The target is RNA polymerase subunit sigma-54 from Rhodothermus, possibly just one domain of it.

Target sequence: MRLLITLLIGTLPLLAQAQSYSHTPPSQTGLGGVIGNPSGLTLKVYGTDRSSFTAYDFLLAYDLDRFFFFNLHGLYERPLPDSPLNYFLGPGVLLGVRERPRDDNEMVLGLSANIGINFFAERFEVFLQLTPRLHLLPGTEGDLGGGIGLRYYFGGR

Starting minibinder sequence: QPPTKMDKIQDAMTPDQKKEFLEGFVDGILDIIFQYKADDTDDEDKKERLKKIKEFHKKVGREILLPIALKMAAEAAQ

Predicted complex (target, then binder):
Amino acid sequence: MRLLITLLIGTLPLLAQAQSYSHTPPSQTGLGGVIGNPSGLTLKVYGTDRSSFTAYDFLLAYDLDRFFFFNLHGLYERPLPDSPLNYFLGPGVLLGVRERPRDDNEMVLGLSANIGINFFAERFEVFLQLTPRLHLLPGTEGDLGGGIGLRYYFGGR
Amino acid sequence: QPPTKMDKIQDAMTPDQKKEFLEGFVDGILDIIFQYKADDTDDEDKKERLKKIKEFHKKVGREILLPIALKMAAEAAQ
Repeated sequence: MRLLITLLIGTLPLLAQAQSYSHTPPSQTGLGGVIGNPSGLTLKVYGTDRSSFTAYDFLLAYDLDRFFFFNLHGLYERPLPDSPLNYFLGPGVLLGVRERPRDDNEMVLGLSANIGINFFAERFEVFLQLTPRLHLLPGTEGDLGGGIGLRYYFGGR
Repeated sequence: QPPTKMDKIQDAMTPDQKKEFLEGFVDGILDIIFQYKADDTDDEDKKERLKKIKEFHKKVGREILLPIALKMAAEAAQ
């Protein structure tokens, strides 16, 4: 069933009732989910003036090839001109475990980039991303992820 | 700059109510994601694995990520 797509589409009218869309996060920390390949739980934390990146993006993910991984990106995020959207991009690292059918689990270490667009409405962020990945250990392997997601930003601003 | 409707609702909650709301939101999102993926297969072994993975994500979210996120949000308000 297409429940996530239906809920995302059903959520858009509620977000459209907001006063305006925004380029800036409503607070420093957002927690939510992403669906695609991979899918999982995401935490995003906006940096301070001292931070090298605009935001840090953590993903706890699973894909259908029995691969669990943690993926951390440092993101540069800027408004797109004449639109309510931002774009973001940045480098990342991943660490995970690939399960094999005969209990022969592999540790995976790699590099990644995360590229996408987002906007904020009320306390929500809606985002679309592509995540090229380069697995380096145990052997070199390229992959491409991507998805759409939603975060809720909590705390005071 | 003025508080939104969601800001007013959130500000009226106790800290325990905010935590329960966030746990419910995370659990709901994960239920939706993993139900969608489970419905996309007829393989009962795969469905069972997806259920276990979902519960792992809920546990990590509740026990690790949410406490960290709440602590960071409280510190940012200082």

All structures and binding effects here come from calculation, not experiment.

What happens with M to L at position 72? In the starting design, this methionine in the binder's third helix rests against target V45.

Prediction: The calculation has no real preference, so the start remains the incumbent, the best design so far and the base for the next step. The variant cannot be placed on the target with confidence, which leaves the leucine's contacts unknown.

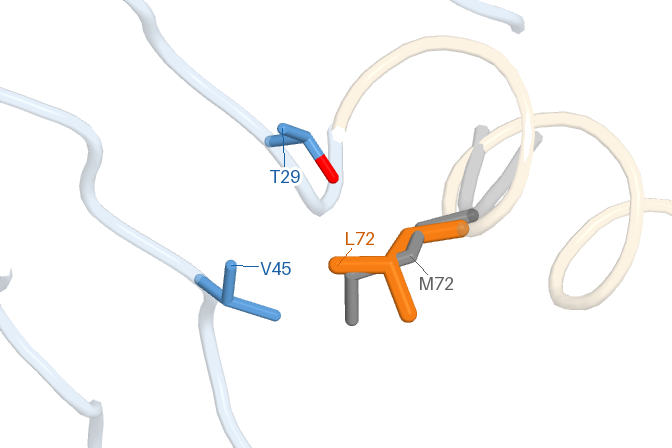
M to L at binder position 72 near target T29 and V45, with the old side chain in gray, the new one in orange and target residues in blue. Only one of the repeated predictions is pictured each time, with dashes for its possible hydrogen bonds; the discussion ignores those that don't recur across predictions.

How does the binder fare with Q to H at position 10 and G to A at position 61? Its Q10, in helix 1, hydrogen-bonds to target R123, Y152 and the G155 backbone, and leans on R123 and F154. Its G61, in helix 3, only grazes target L41.

Prediction: The pair is expected to make little difference and is not kept. The histidine still meets target R123, Y152 and F154, now hydrogen-bonding to Y152 and the F154 backbone, while the alanine hardly reaches L41. Histidine seems able to cover much of glutamine's polar role.

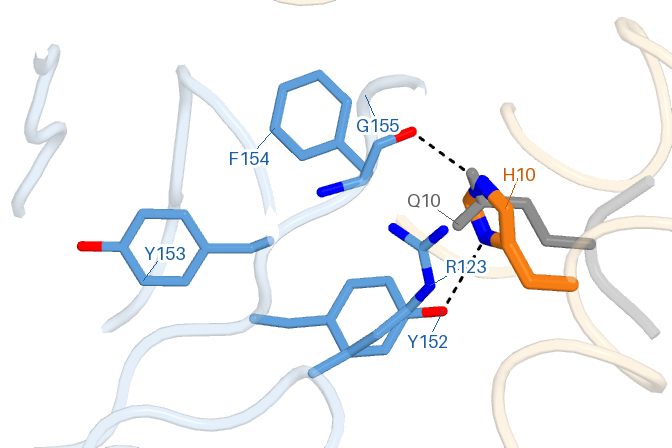
Q to H at binder position 10, with target R123, Y152, F154 and G155.

What about I to G at position 33? This isoleucine in helix 2 lies against the target's own G33 and I35.

Prediction: The replacement is favored by the calculation and becomes the incumbent. The glycine backbone hydrogen-bonds to target S39, while binder I29 picks up target G33 and binder F25 adds target R151. Removing a branched side chain probably lets the helix settle closer to the target's strands.

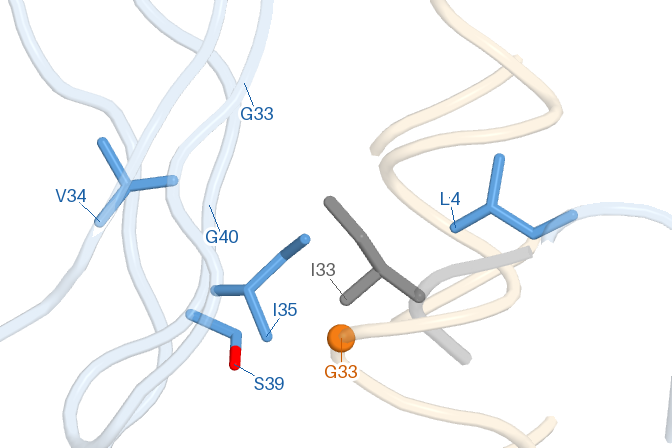
I to G at binder position 33, with target G33, I35 and S39.

What follows from M to Q at position 6 together with D to S at position 7? In helix 1, binder M6 touches target E122, F124 and Y152, and binder D7 forms salt bridges with target R123 and R157.

Prediction: This step is expected to hurt badly, and the incumbent stays. No reliable pose emerges for the variant. Losing both a hydrophobic contact and a charge that pairs with the arginines is a plausible cause, but the two replacements cannot be judged separately.

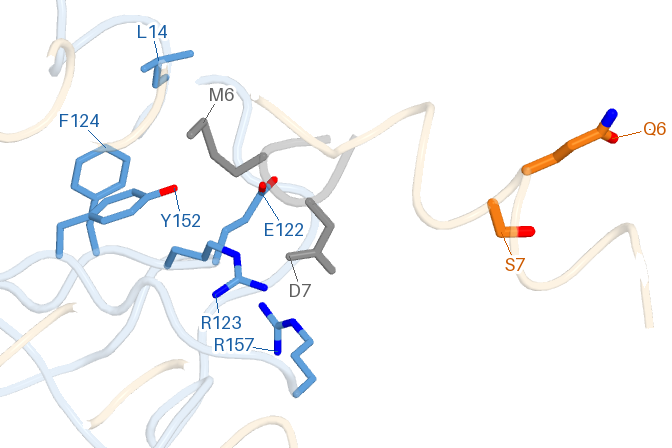
M to Q at binder position 6 and D to S at position 7, laid onto the earlier design's pose, with target E122, R123, F124, Y152 and R157.

What does Q to G at position 10 do? In the incumbent, the glutamine sits against target R123 and F154 and hydrogen-bonds to Y152 and the F154 backbone.

Prediction: The calculation disfavors it, so the glutamine stays. Glycine makes no lasting contact with the target. Unlike histidine, it has no side chain to reach across the gap, and its flexibility may also loosen helix 1.

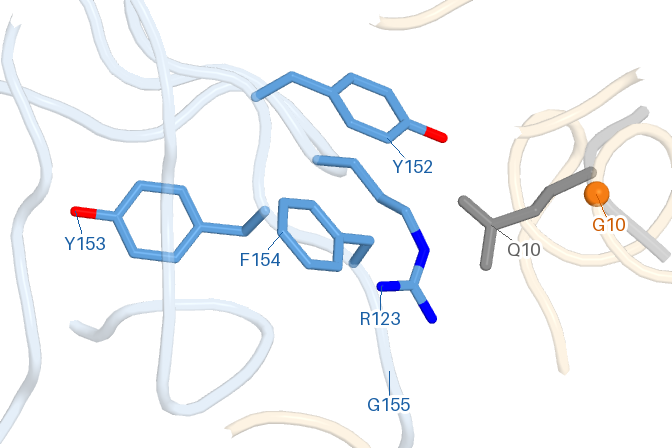
Q to G at binder position 10, with target R123, Y152 and F154.

How does Q to E at position 17 compare? This helix 2 glutamine has no consistent partner on the target.

Prediction: The result is essentially a tie, and the incumbent is unchanged. Glutamate finds no partner either, so the new charge is probably too far from the target to matter.

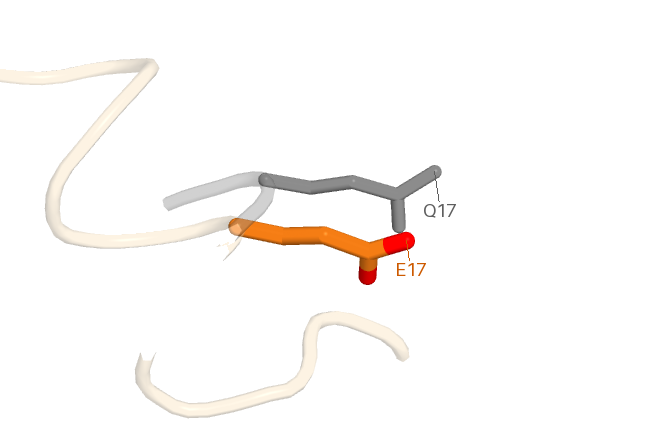
Q to E at binder position 17, with no target residue close enough to draw.

And F to L at position 56? The binder's phenylalanine, in helix 3, meets the ring of target F68.

Prediction: Leucine is neither favored nor disfavored, and it is not carried forward. It touches target F68 too, suggesting that this spot accepts a hydrophobic side chain with or without a ring.

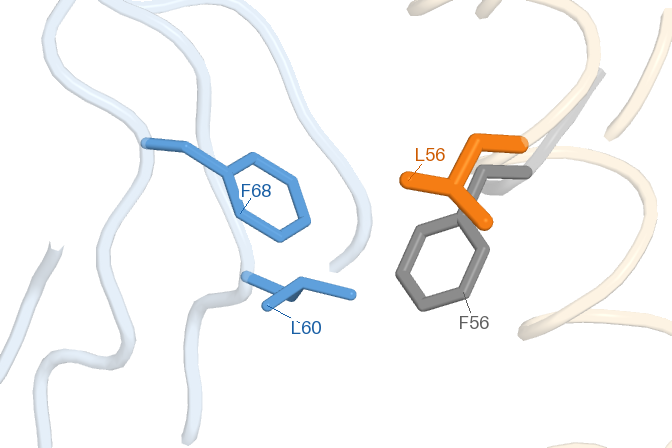
F to L at binder position 56, with target L60 and F68.

What if G to I at position 33 comes with F to I at position 34? In helix 2, the backbone of binder G33 hydrogen-bonds to target S39, and binder F34 rests on target S39 and Y62.

Prediction: Together they are expected to hurt, and both are dropped. The pose is too uncertain to show new contacts. Restoring isoleucine at position 33 undoes an earlier favored step, so crowding is a likely contributor, while the effect at position 34 remains unresolved.

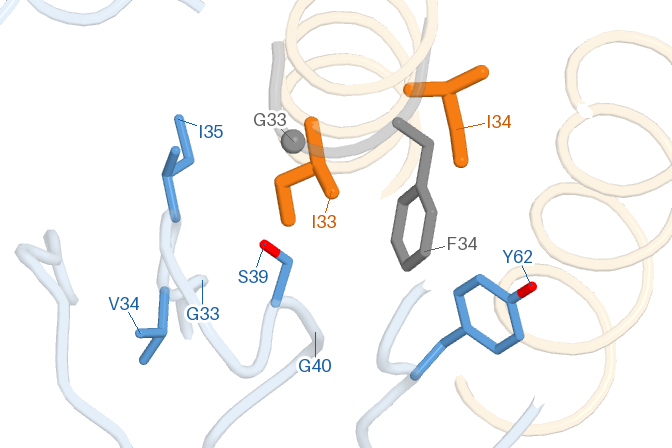
G to I at binder position 33 and F to I at position 34, with target G33, I35, S39 and Y62.

Where does K to L at position 37 lead? This helix 2 lysine hydrogen-bonds to target S39 and the G36 backbone, and lies alongside target L64.

Prediction: The calculation strongly favors leucine, making this the new incumbent. The side chain nestles against target S39, Y62 and L64, and binder D40 now reaches target L64 as well. An uncharged residue of moderate size probably suits this partly hydrophobic site better than lysine, whose charge is costly to shield from water.

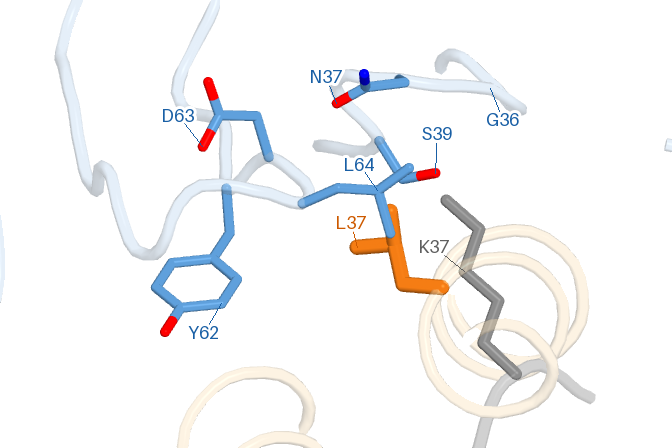
K to L at binder position 37, with target G36, S39, Y62 and L64.

What comes of L to E at position 37 plus M to Q at position 72? Binder L37 contacts target S39, Y62 and L64, while binder M72 contacts target V45.

Prediction: The pair is heavily disfavored, and the incumbent holds. Glutamate hydrogen-bonds to target S39 but gives up Y62 and L64, and glutamine shifts to target T29. Putting a charge back at position 37 may be the problem, although this step does not isolate it.

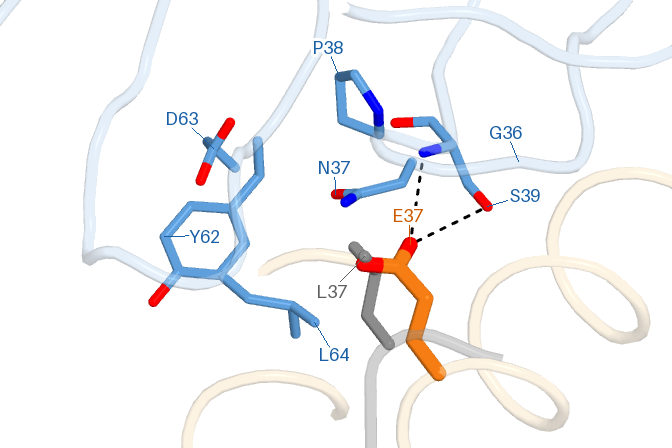
L to E at binder position 37, with target S39, Y62 and L64.

How about L to F at position 37 on its own? The starting point is again the leucine among target S39, Y62 and L64.

Prediction: Phenylalanine is expected to hurt a great deal, so leucine remains. The ring touches target G36 and L64, but not S39 or Y62, and the hydrogen bond from binder G33 to target S39 disappears. It appears too bulky for the site and may push helix 2 out of its close fit.

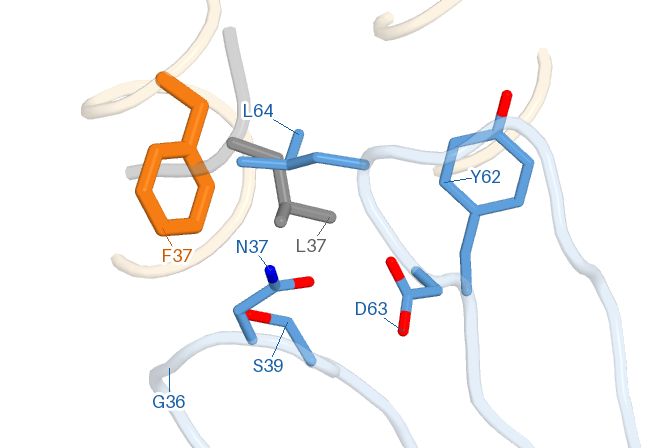
L to F at binder position 37, with target G36, S39, Y62 and L64.

What is the effect of L to R at position 50? This helix 3 leucine presses against target Y62.

Prediction: Arginine is sharply disfavored by the calculation and is not kept. It still touches target Y62, and contacts elsewhere are both gained and lost, so the contacts alone do not explain the result. One possibility is the cost of partly burying a charge where leucine sat.

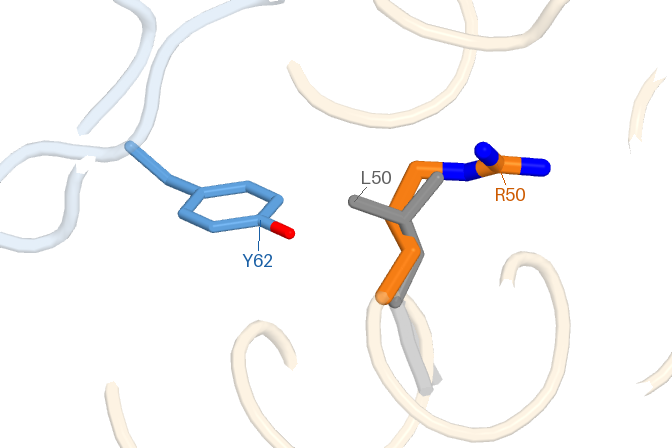
L to R at binder position 50, with target Y62.

What happens when D to L at position 40 joins K to L at position 46? Binder D40, in helix 2, touches target L64, and binder K46, in helix 3, sits near target R66, which is also positively charged.

Prediction: The combination is expected to help, and both replacements enter the incumbent. Each leucine contacts target L64, and the one at position 46 also lies along target R66. Better hydrophobic cover and relief of charge repulsion are both reasonable explanations, but neither replacement can claim the gain alone.

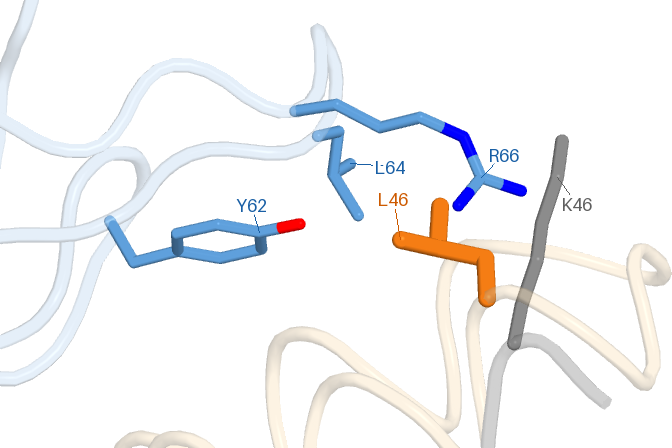
K to L at binder position 46, with target Y62, L64 and R66.

How does V to L at position 26 turn out? The valine, in helix 2, touches target L31.

Prediction: No clear change is expected, and valine stays. Leucine keeps target L31 and extends to G32 and L41, while binder I29 loses touch with target L150. The longer side chain may simply redistribute the packing without improving it.

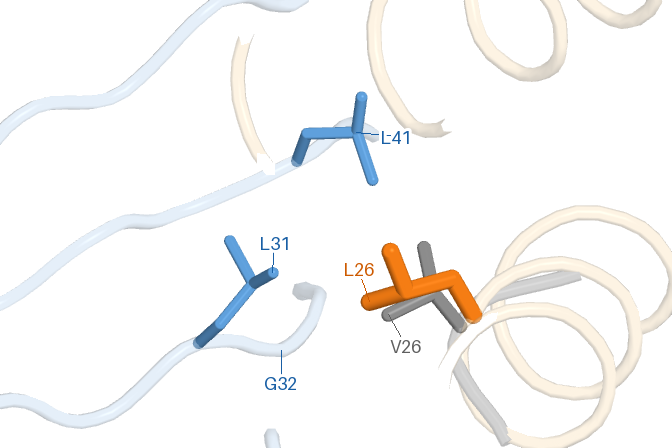
V to L at binder position 26, with target L31, G32 and L41.

What about K to R at position 5? This helix 1 lysine just brushes target E122.

Prediction: The calculation is indifferent, leaving the incumbent in place. Arginine has the same charge and equally marginal contact with target E122, so the target probably sees little difference.

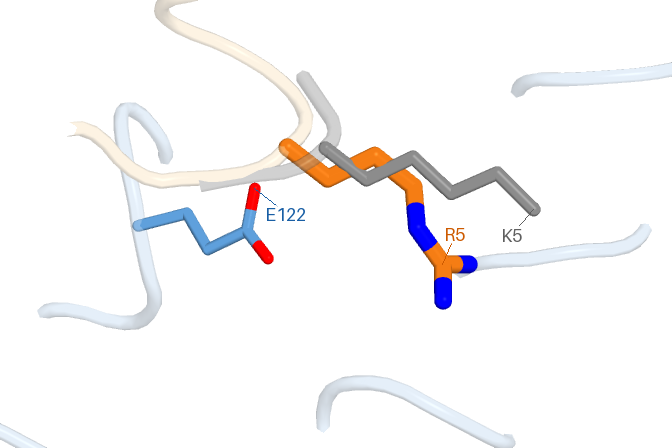
K to R at binder position 5, with target E122.

What do L to K at position 65 and M to V at position 72 do together? Both lie in helix 3, where binder L65 rests on target L31 and L41, and binder M72 on target V45.

Prediction: This step is disfavored, and neither replacement is kept. Lysine stays against target L41 and hydrogen-bonds to its backbone, but loses L31. Valine leaves target V45 and only skims Q28 and T29. Thinner hydrophobic packing at either site, or both, could account for the result.

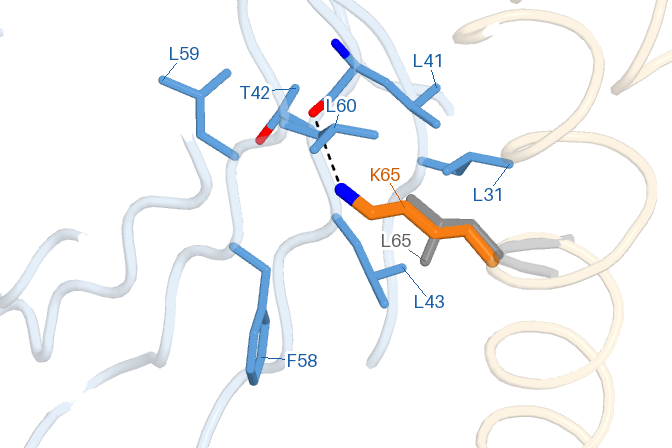
L to K at binder position 65, with target L31, L41 and L43.

How does the design respond to L to Q at position 37? In the current incumbent, this leucine contacts target N37, S39 and L64.

Prediction: Glutamine is expected neither to help nor to hurt, so leucine is retained. The new side chain keeps contact with target S39 and L64 and hydrogen-bonds to target N37 and the Y62 backbone. At least with leucines at binder positions 40 and 46, size and lack of charge seem to matter more here than being strictly hydrophobic.

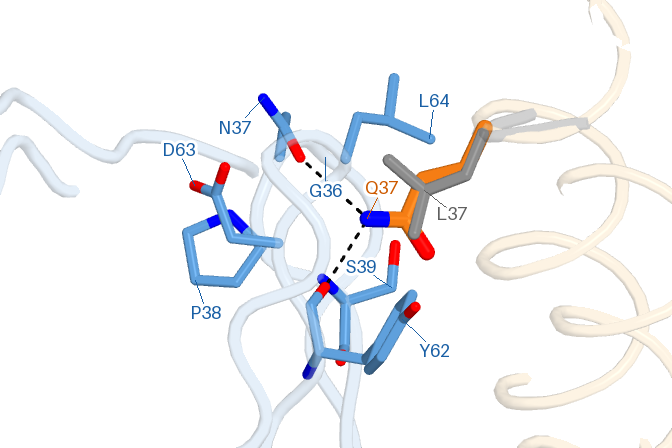
L to Q at binder position 37, with target N37, S39, Y62 and L64.

The best design overall carries I to G at position 33, K to L at position 37, D to L at position 40 and K to L at position 46. It is strongly favored over the start, and its interface is predicted with confidence.

Final sequence: QPPTKMDKIQDAMTPDQKKEFLEGFVDGILDIGFQYLADLTDDEDLKERLKKIKEFHKKVGREILLPIALKMAAEAAQ

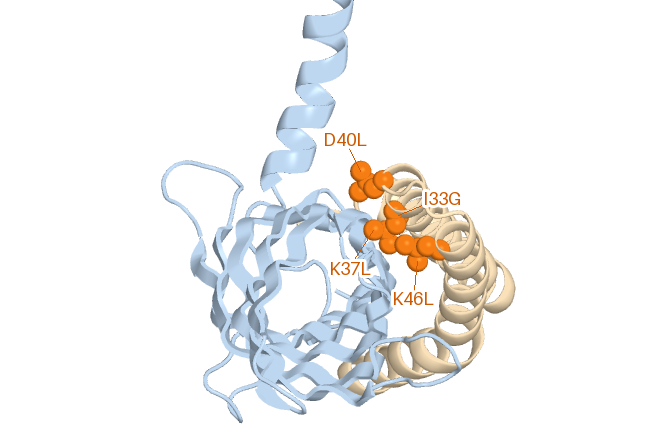
The whole final complex, with the target in pale blue, the binder in pale orange and side chains that differ from the start as orange spheres.

So what does this target want from a binder? The predictions favor a broad hydrophobic face on helices 2 and 3, laid across the target's strands. In the modelled complex, binder F21, L22 and F25 gather around target Y152, binder I29 and I32 cover target I35, and binder F34, L50 and I53 meet target Y62. Binder L65 rests on target L31 and L41. Helix 1 adds polar contacts, with binder D7 pairing with target R123 and R157, and position 10 hydrogen-bonding to target Y152 through glutamine or, apparently, histidine.

The predicted gains cluster near target S39 and L64. There the calculation favors glycine over isoleucine at binder position 33, a medium-sized, uncharged residue such as leucine or glutamine at 37, and the pair of leucines at 40 and 46. Conservative replacements at positions 5, 17, 26, 56 and 72 change little.

The predictions argue against lysine or a bulky ring at binder position 37, arginine at 50 and glycine at 10. On the less specific evidence of paired replacements, they also discourage glutamate at 37, giving up binder M6 and D7 together, and weakening the hydrophobic contacts at both 65 and 72.